# Nanobody mutants against archaeal 50S ribosomal protein L20

Target, ribosomal protein L20: MPSKSEPRKWARVAPGKLYGWHKDMPQAKRWTLISRAVKRDSYATIVRRLNQLRNLTKDRGTKAIAAKDMAYLKKKFKK

Starting nanobody, numbered sequentially rather than by an antibody scheme: QVQLQESGGGLVQPGGSLRLSCIASGRTLDDYRMGWFRQVPGKERTFVSGIYWGVGTTYYVNSVKGRFTISRDRAKNTVYLQMNSLKPEDTAVYYCAAQDLSSLTEYWGQGTQVTVSS

This is the structural model for those sequences.
Amino acid sequence: MPSKSEPRKWARVAPGKLYGWHKDMPQAKRWTLISRAVKRDSYATIVRRLNQLRNLTKDRGTKAIAAKDMAYLKKKFKK
Amino acid sequence: QVQLQESGGGLVQPGGSLRLSCIASGRTLDDYRMGWFRQVPGKERTFVSGIYWGVGTTYYVNSVKGRFTISRDRAKNTVYLQMNSLKPEDTAVYYCAAQDLSSLTEYWGQGTQVTVSS
Repeated sequence: MPSKSEPRKWARVAPGKLYGWHKDMPQAKRWTLISRAVKRDSYATIVRRLNQLRNLTKDRGTKAIAAKDMAYLKKKFKK
Repeated sequence: QVQLQESGGGLVQPGGSLRLSCIASGRTLDDYRMGWFRQVPGKERTFVSGIYWGVGTTYYVNSVKGRFTISRDRAKNTVYLQMNSLKPEDTAVYYCAAQDLSSLTEYWGQGTQVTVSS
């Protein structure tokens, strides 16, 4: 019977790529990064990734900054 | 920077148990997932088990489900891998890893040898 190989990567469940975004970055840099990410992957995708990060962390700063940046993206790209 | 230090490896007979520990230092881990990987000489390092540090959700590769349990102690900044019902095919160097969930930056420990042999 064929056997399944073990994966070389972490697992299937992850927030996804945020292109270097981090809560500790200056706001201008974060907003530039996620605006470019929206143009690359889409508004819906980047908002979903930020929300997944909010749900997987217990760091209050990360939760707050992710929510703020989601609000920024909504204003900039509608929705 | 996150520094990781594994311990708990050793030689055990088939059917035996070991508990691996990995102490993390340098940063709070609420934005991280932690995990265990293993590597046999001549092969690539492969994933074994992971835990999201903040929320505590765990997951495993099929080959270790029911035998291995990952857990964490928040006060000690430590992740554990309890390995029960060990088989010779579990023989490997086990590495602790940490990944920042936003930047995806990874940190790795030095590895600890687990040998399952009669």

All structures and changes in binding described here were computed, not measured.

Mutant 1 carried S102I in CDR3, where the serine lay against target W21 and L53. It was flagged as probably much tighter than the starting nanobody and became the working design. The isoleucine kept both contacts and added target H22, suggesting that a larger nonpolar side chain filled this patch better.

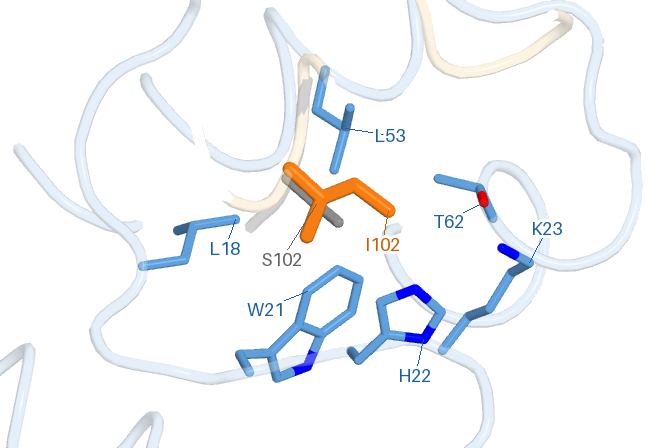
S102I near target W21, H22 and L53, with the old side chain in gray, the new one in orange and target residues in blue. Only one of the repeated predictions is pictured each time, with dashes for its possible hydrogen bonds; only those that persist from model to model count as bonds in the text.

Mutant 2 carried I102R, replacing the isoleucine that touched target W21, H22 and L53. Predicted binding went down sharply. The arginine hydrogen-bonded to H22 but left W21, and binder D31 lost its salt bridge to target K23. A long, charged side chain probably suited this largely nonpolar patch poorly.

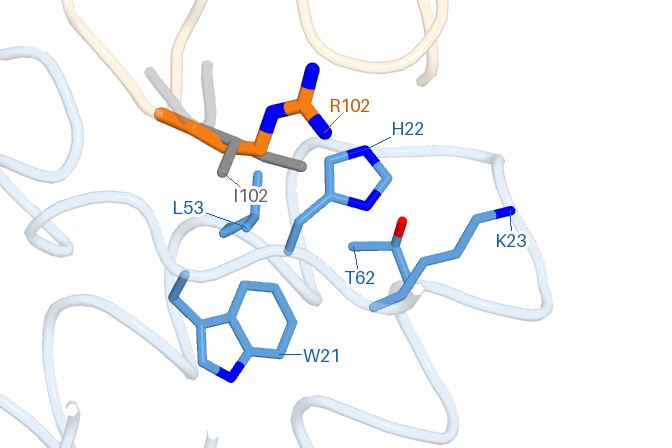
I102R with target W21, H22, K23 and L53.

Mutant 3 carried A97R at the base of CDR3, where the alanine rested on target W10. It was predicted to bind less strongly than the working design. The arginine formed a salt bridge with target E6, but gave up W10, and the pose shifted. The space beside the tryptophan may have been too small for it.

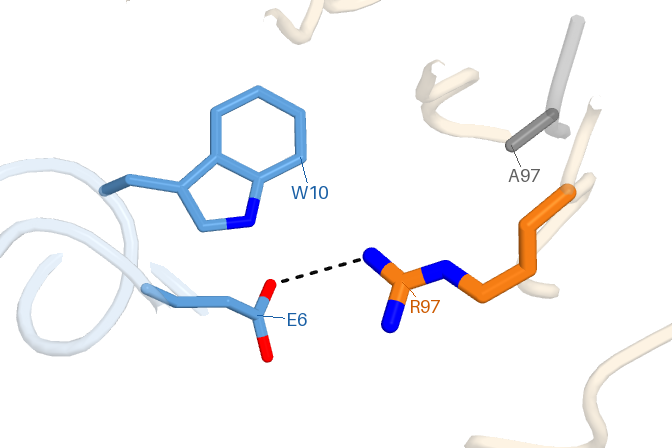
A97R with target E6 and W10.

Mutant 4 carried V55P in CDR2, at a valine touching target L56. The model indicated severely impaired binding. The proline still touched L56, and the loss of a contact between binder D31 and target D59 hardly explained the drop. Proline may have constrained the loop backbone unfavorably.

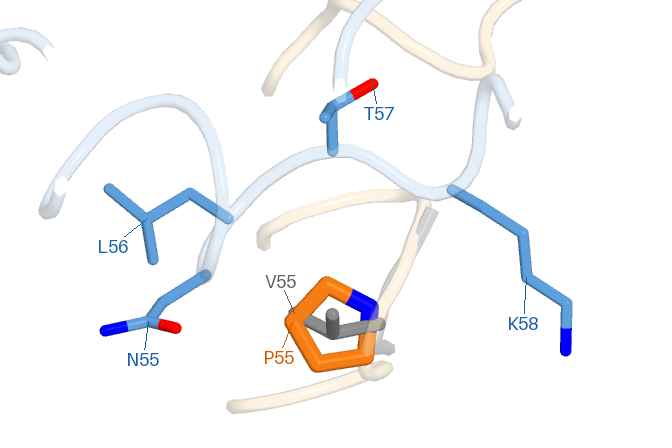
V55P with target N55, L56, T57 and K58.

Mutant 5 carried R33G+Y59F. In CDR1, R33 had contacted target W10 and A14 and hydrogen-bonded to the backbone of target R12, while Y59 in CDR2 lay against R12. The pair was flagged as probably looser than the working design. F59 spread across target A11, R12 and V13, but G33 only grazed W10 and V13. Losing the arginine's contacts was a plausible cause, though neither mutation was tested alone.

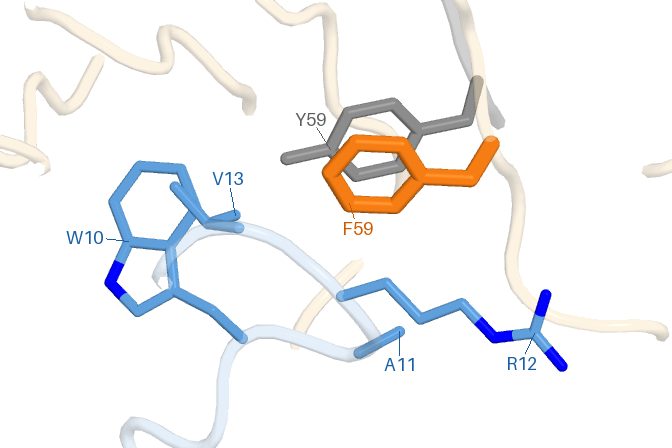
Y59F with target W10, A11, R12 and V13.

Mutant 6 carried G54L+Y59L, both in CDR2. The glycine had just brushed target K58, and the tyrosine had touched target R12. Expected binding fell steeply. The nanobody adopted a different pose, with L54 on target H22 and L59 scarcely reaching target V13 and A14. Either added bulk at 54 or the missing ring at 59 could have unsettled the original fit.

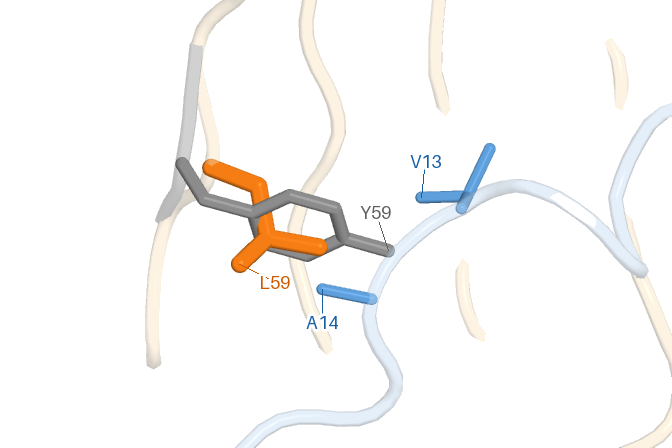
Y59L with target V13 and A14, the old binder laid onto the new pose.

Mutant 7 carried I102Q, again replacing the isoleucine against target W21, H22 and L53. Its computed binding was weaker than the working design's. The glutamine kept all three contacts and hydrogen-bonded to H22 and the backbone of target K23, while binder E106 and W108 lost touch with target K9. The new hydrogen bonds apparently did not repay the cost of placing a polar amide there.

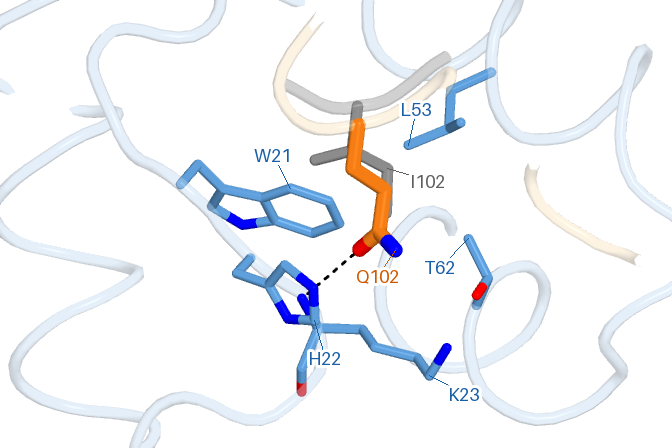
I102Q with target W21, H22, K23 and L53.

Mutant 8 carried L101Y in CDR3, where the leucine sat against target P15 and L56. The prediction was greatly impaired binding. No reliable pose emerged, so the tyrosine's contacts were unknown. Its rigid ring may have been too large for the leucine's space.

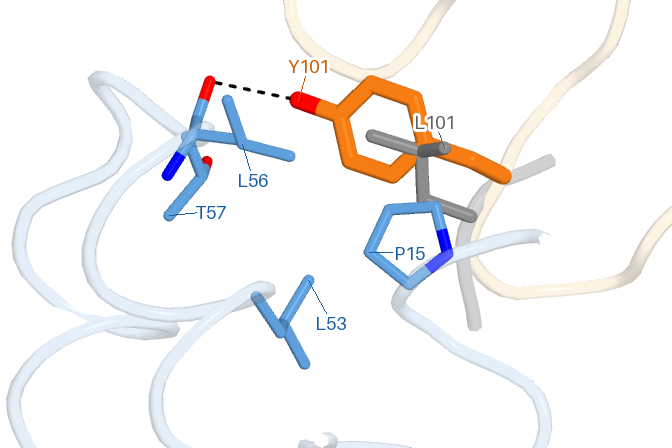
L101Y with target P15, L53, L56 and T57.

Mutant 9 carried G54A+I102T+L104W. G54 had grazed target K58, I102 had touched target W21, H22 and L53, and L104 in CDR3 had rested on target G16 and K17. This mutant was flagged as probably far looser, and it could not be placed with confidence. A smaller, more polar residue at 102 or crowding at 54 or 104 might each have contributed.

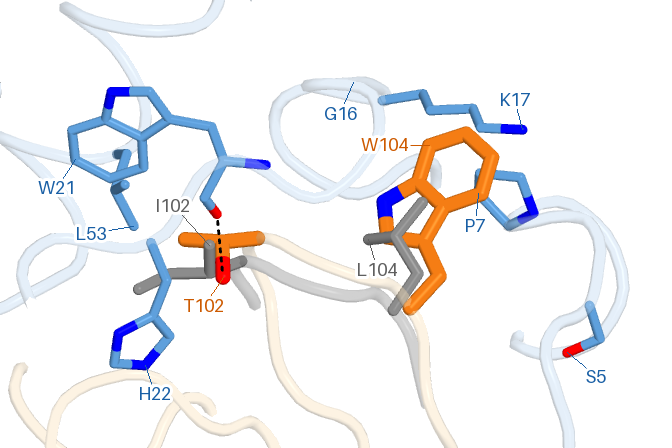
I102T and L104W with target G16, K17, W21, H22 and L53.

Mutant 10 carried Y59F+S103T. Y59 had touched target R12, whereas S103 in CDR3 had no consistent target contact. Predicted binding went up, and this became the working design. F59 contacted target W10, A11 and R12, while T103 only skimmed target H22. Removing the hydroxyl may have let the ring settle against W10 and A11, but a contribution from T103 could not be excluded.

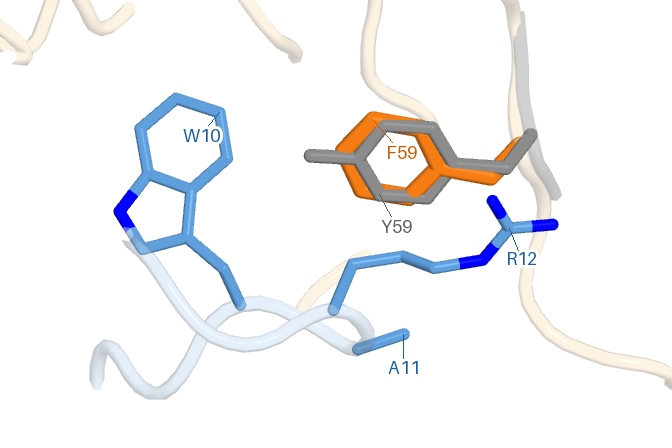
Y59F with target W10, A11 and R12.

Mutant 11 carried D30W+D31T+L104V. In CDR1, D30 had hydrogen-bonded through its backbone to target T57 and K58. D31 had formed a salt bridge with target K23 and hydrogen bonds with target T57 and T62, and L104 had touched target G16 and K17. The mutant was predicted to bind far less strongly. In a different pose, W30 met target H22 and D24, T31 met target M25 and K29, and the V104 backbone bonded to target R8. The aspartates may have anchored the original orientation, though V104 clouded that reading.

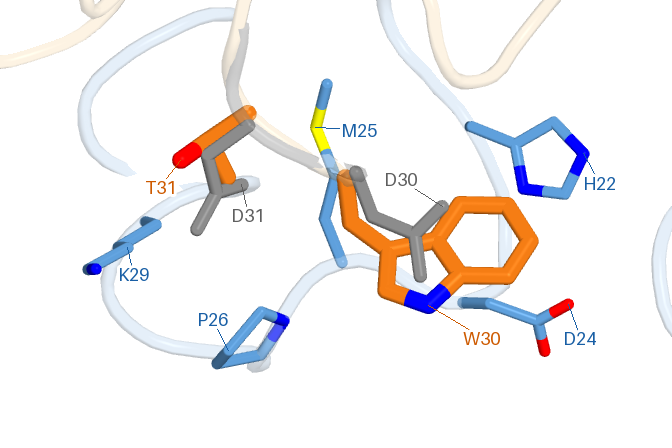
D30W and D31T with target H22, D24, M25 and K29, the old binder laid onto the new pose.

Mutant 12 carried Y52F+L104Q. Y52 in CDR2 had touched target L56, and L104 had touched target G16 and K17. The model indicated strongly impaired binding and gave no dependable pose. There were therefore no contacts to explain the loss or to separate the two mutations.

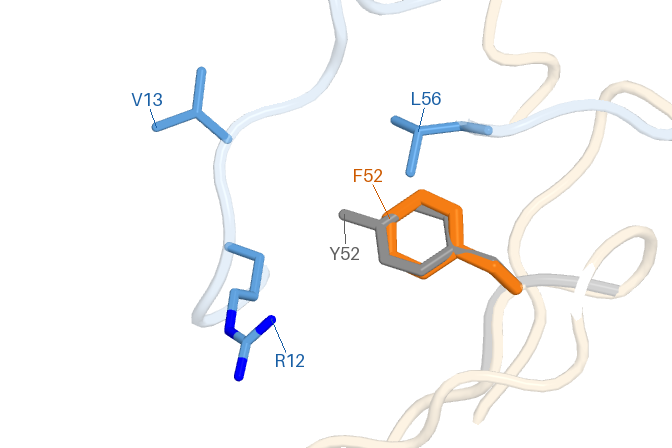
Y52F with target R12, V13 and L56, the variant laid onto the earlier design's pose.

Mutant 13 carried D31S+L104K, replacing the aspartate bonded to target K23, T57 and T62 and the leucine on target G16 and K17. It was flagged as probably much looser. The nanobody docked differently, with S31 hydrogen-bonded to target K29 and K104 near the like charge of target R36. Both mutations made the binder more positive, probably a poor match for a target rich in lysine and arginine.

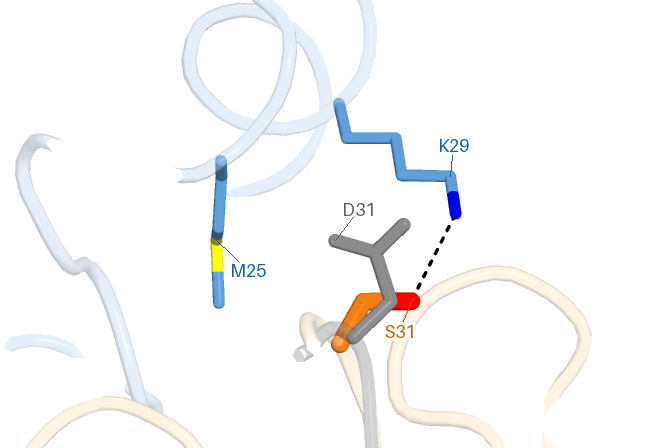
D31S with target M25 and K29, the old binder laid onto the new pose.

Mutant 14 carried L104Q alone, at the leucine touching target G16 and K17. Predicted binding went down. The glutamine stayed on K17 and hydrogen-bonded to the backbone of target P15, but lost G16. Leucine's nonpolar surface probably fitted this loop better. The drop was smaller than in mutant 12, suggesting that Y52F had added to the loss there.

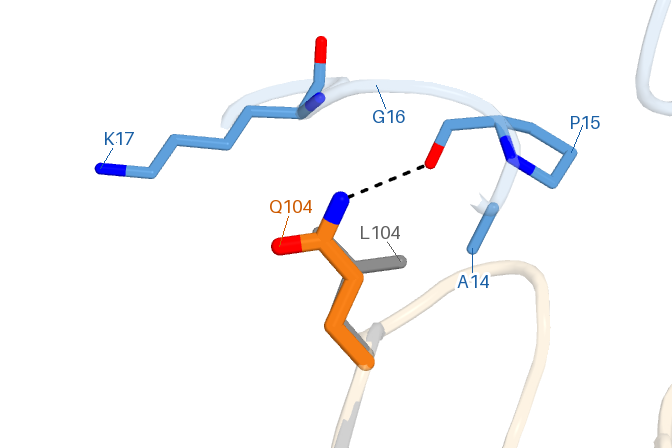
L104Q with target A14, P15, G16 and K17.

Mutant 15 carried D30S+D31N. D30 had contacted target T57, K58 and D59, and D31 had bonded to target K23, T57 and T62 while sitting near the like charge of D59. The mutant was expected to bind much less strongly. S30 kept only the backbone bond to T57, and N31 kept its hydrogen bonds but lost the salt bridge. Because the pose survived, this was the clearest hint that negative charge mattered here, although the two positions were not separated.

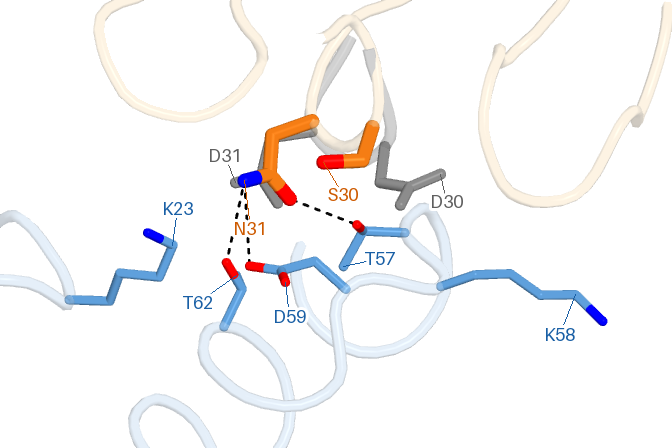
D30S and D31N with target K23, T57, K58, D59 and T62.

Mutant 16 carried D31S+V55T+E106W. D31 had bonded to target K23, T57 and T62, and V55 had touched target L56 and K58. E106 in CDR3 had formed a salt bridge with target R8 and a hydrogen bond with target W10. Modelled binding was severely impaired, with no trustworthy pose. Removing two acidic residues and making a nonpolar contact polar offered several possible causes.

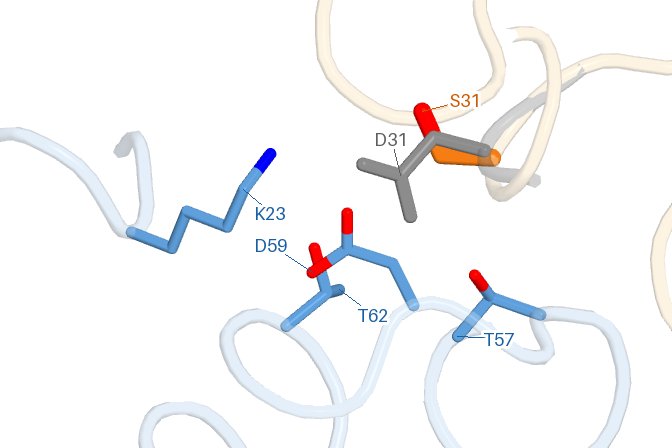
D31S with target K23, T57, D59 and T62, the variant laid onto the earlier design's pose.

Mutant 17 carried D31S+R33P+Q99V. Besides D31's polar network, this replaced R33, which touched target W10, R12 and A14, and Q99 in CDR3, which lay on W10. It was flagged as probably far looser, and its placement was uncertain. Disturbing the contacts around target K23 and W10 together may have left too little to orient the nanobody.

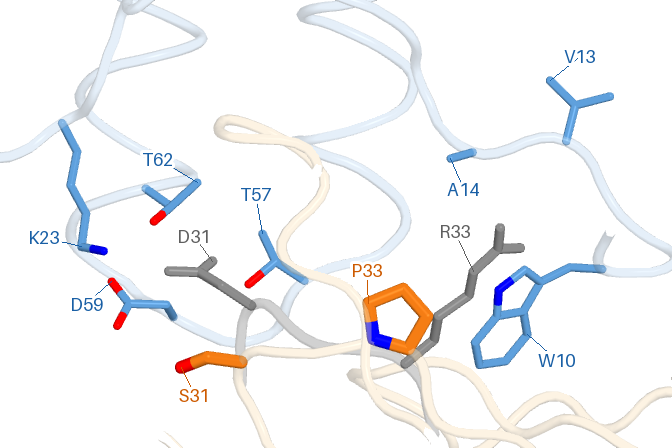
D31S and R33P with target W10, A14, K23, T57 and T62, the variant laid onto the earlier design's pose.

Mutant 18 carried Y52F+T57K+E106T. Y52 had touched target L56, binder T57 in CDR2 had grazed target R12, and E106 had bonded to target R8 and W10. Predicted binding went up, and this became the working design. The pose shifted, with F52 reaching target V13 and A14 as well as L56, and binder F47 and F59 gaining target K9. Neither K57 nor T106 held a consistent contact. Broader nonpolar contact at 52 was a plausible reason, but given mutant 12, any benefit probably depended on the accompanying mutations.

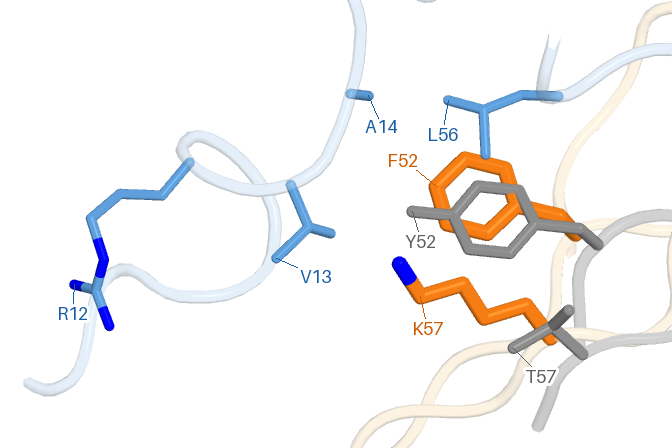
Y52F and T57K with target R12, V13, A14 and L56.

Mutant 19 carried F52Y+F59Y, restoring both tyrosines. F52 had touched target V13, A14 and L56, and F59 had touched target K9, W10 and V13. The mutant was predicted to bind far less strongly than the working design. Y52 retained only L56, and Y59 moved to target W10, A11 and R12. At least one hydroxyl was apparently unwelcome in this arrangement, perhaps because it kept its ring away from V13.

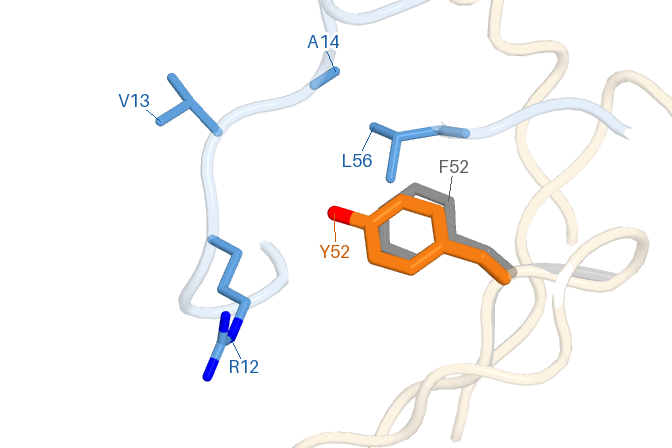
F52Y with target R12, V13, A14 and L56.

The best design overall was mutant 18, which combined Y52F+T57K+Y59F+S102I+S103T+E106T. It was predicted to bind far more strongly than the starting nanobody, with a confidently modelled interface.

Final sequence: QVQLQESGGGLVQPGGSLRLSCIASGRTLDDYRMGWFRQVPGKERTFVSGIFWGVGKTFYVNSVKGRFTISRDRAKNTVYLQMNSLKPEDTAVYYCAAQDLITLTTYWGQGTQVTVSS

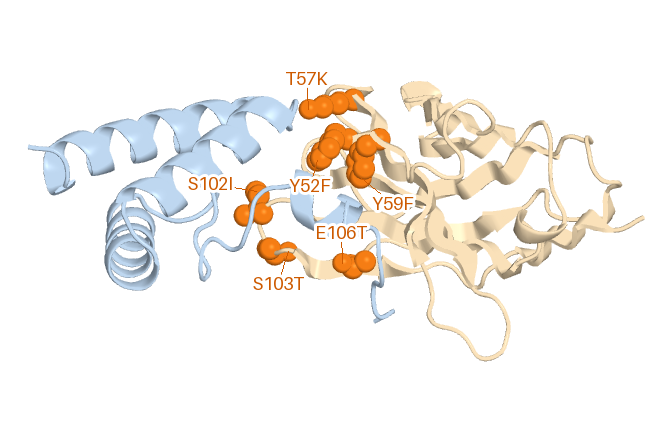
The final complex, with the target in pale blue, the binder in pale orange and side chains that differ from the start as orange spheres.

The predictions favored a binder with nonpolar side chains of the right size beside an acidic CDR1. The firmest evidence came from single mutations in CDR3. Isoleucine at 102, against target W21, H22 and L53, outperformed serine, glutamine and arginine. Leucine was preferred to tyrosine at 101, on target L56, and to glutamine at 104, on target K17.

In CDR2, the predictions favored valine over proline at 55, and phenylalanines at 52 and 59 as a pair covering target K9, W10, V13, A14 and L56. Binder R33, F37, F47 and Q99 also gathered around target W10. In CDR1, D30 and D31 held the target's K23, T57, K58 and T62, and every mutant that replaced D31 fared far worse, though always alongside other mutations. The separate roles of binder K57, T103 and T106 remained unresolved.

The changes to avoid, on these predictions, were neutralizing the CDR1 aspartates, adding bulk at 97 or 101, placing proline at 55, and trading nonpolar contact at 102 or 104 for hydrogen bonds.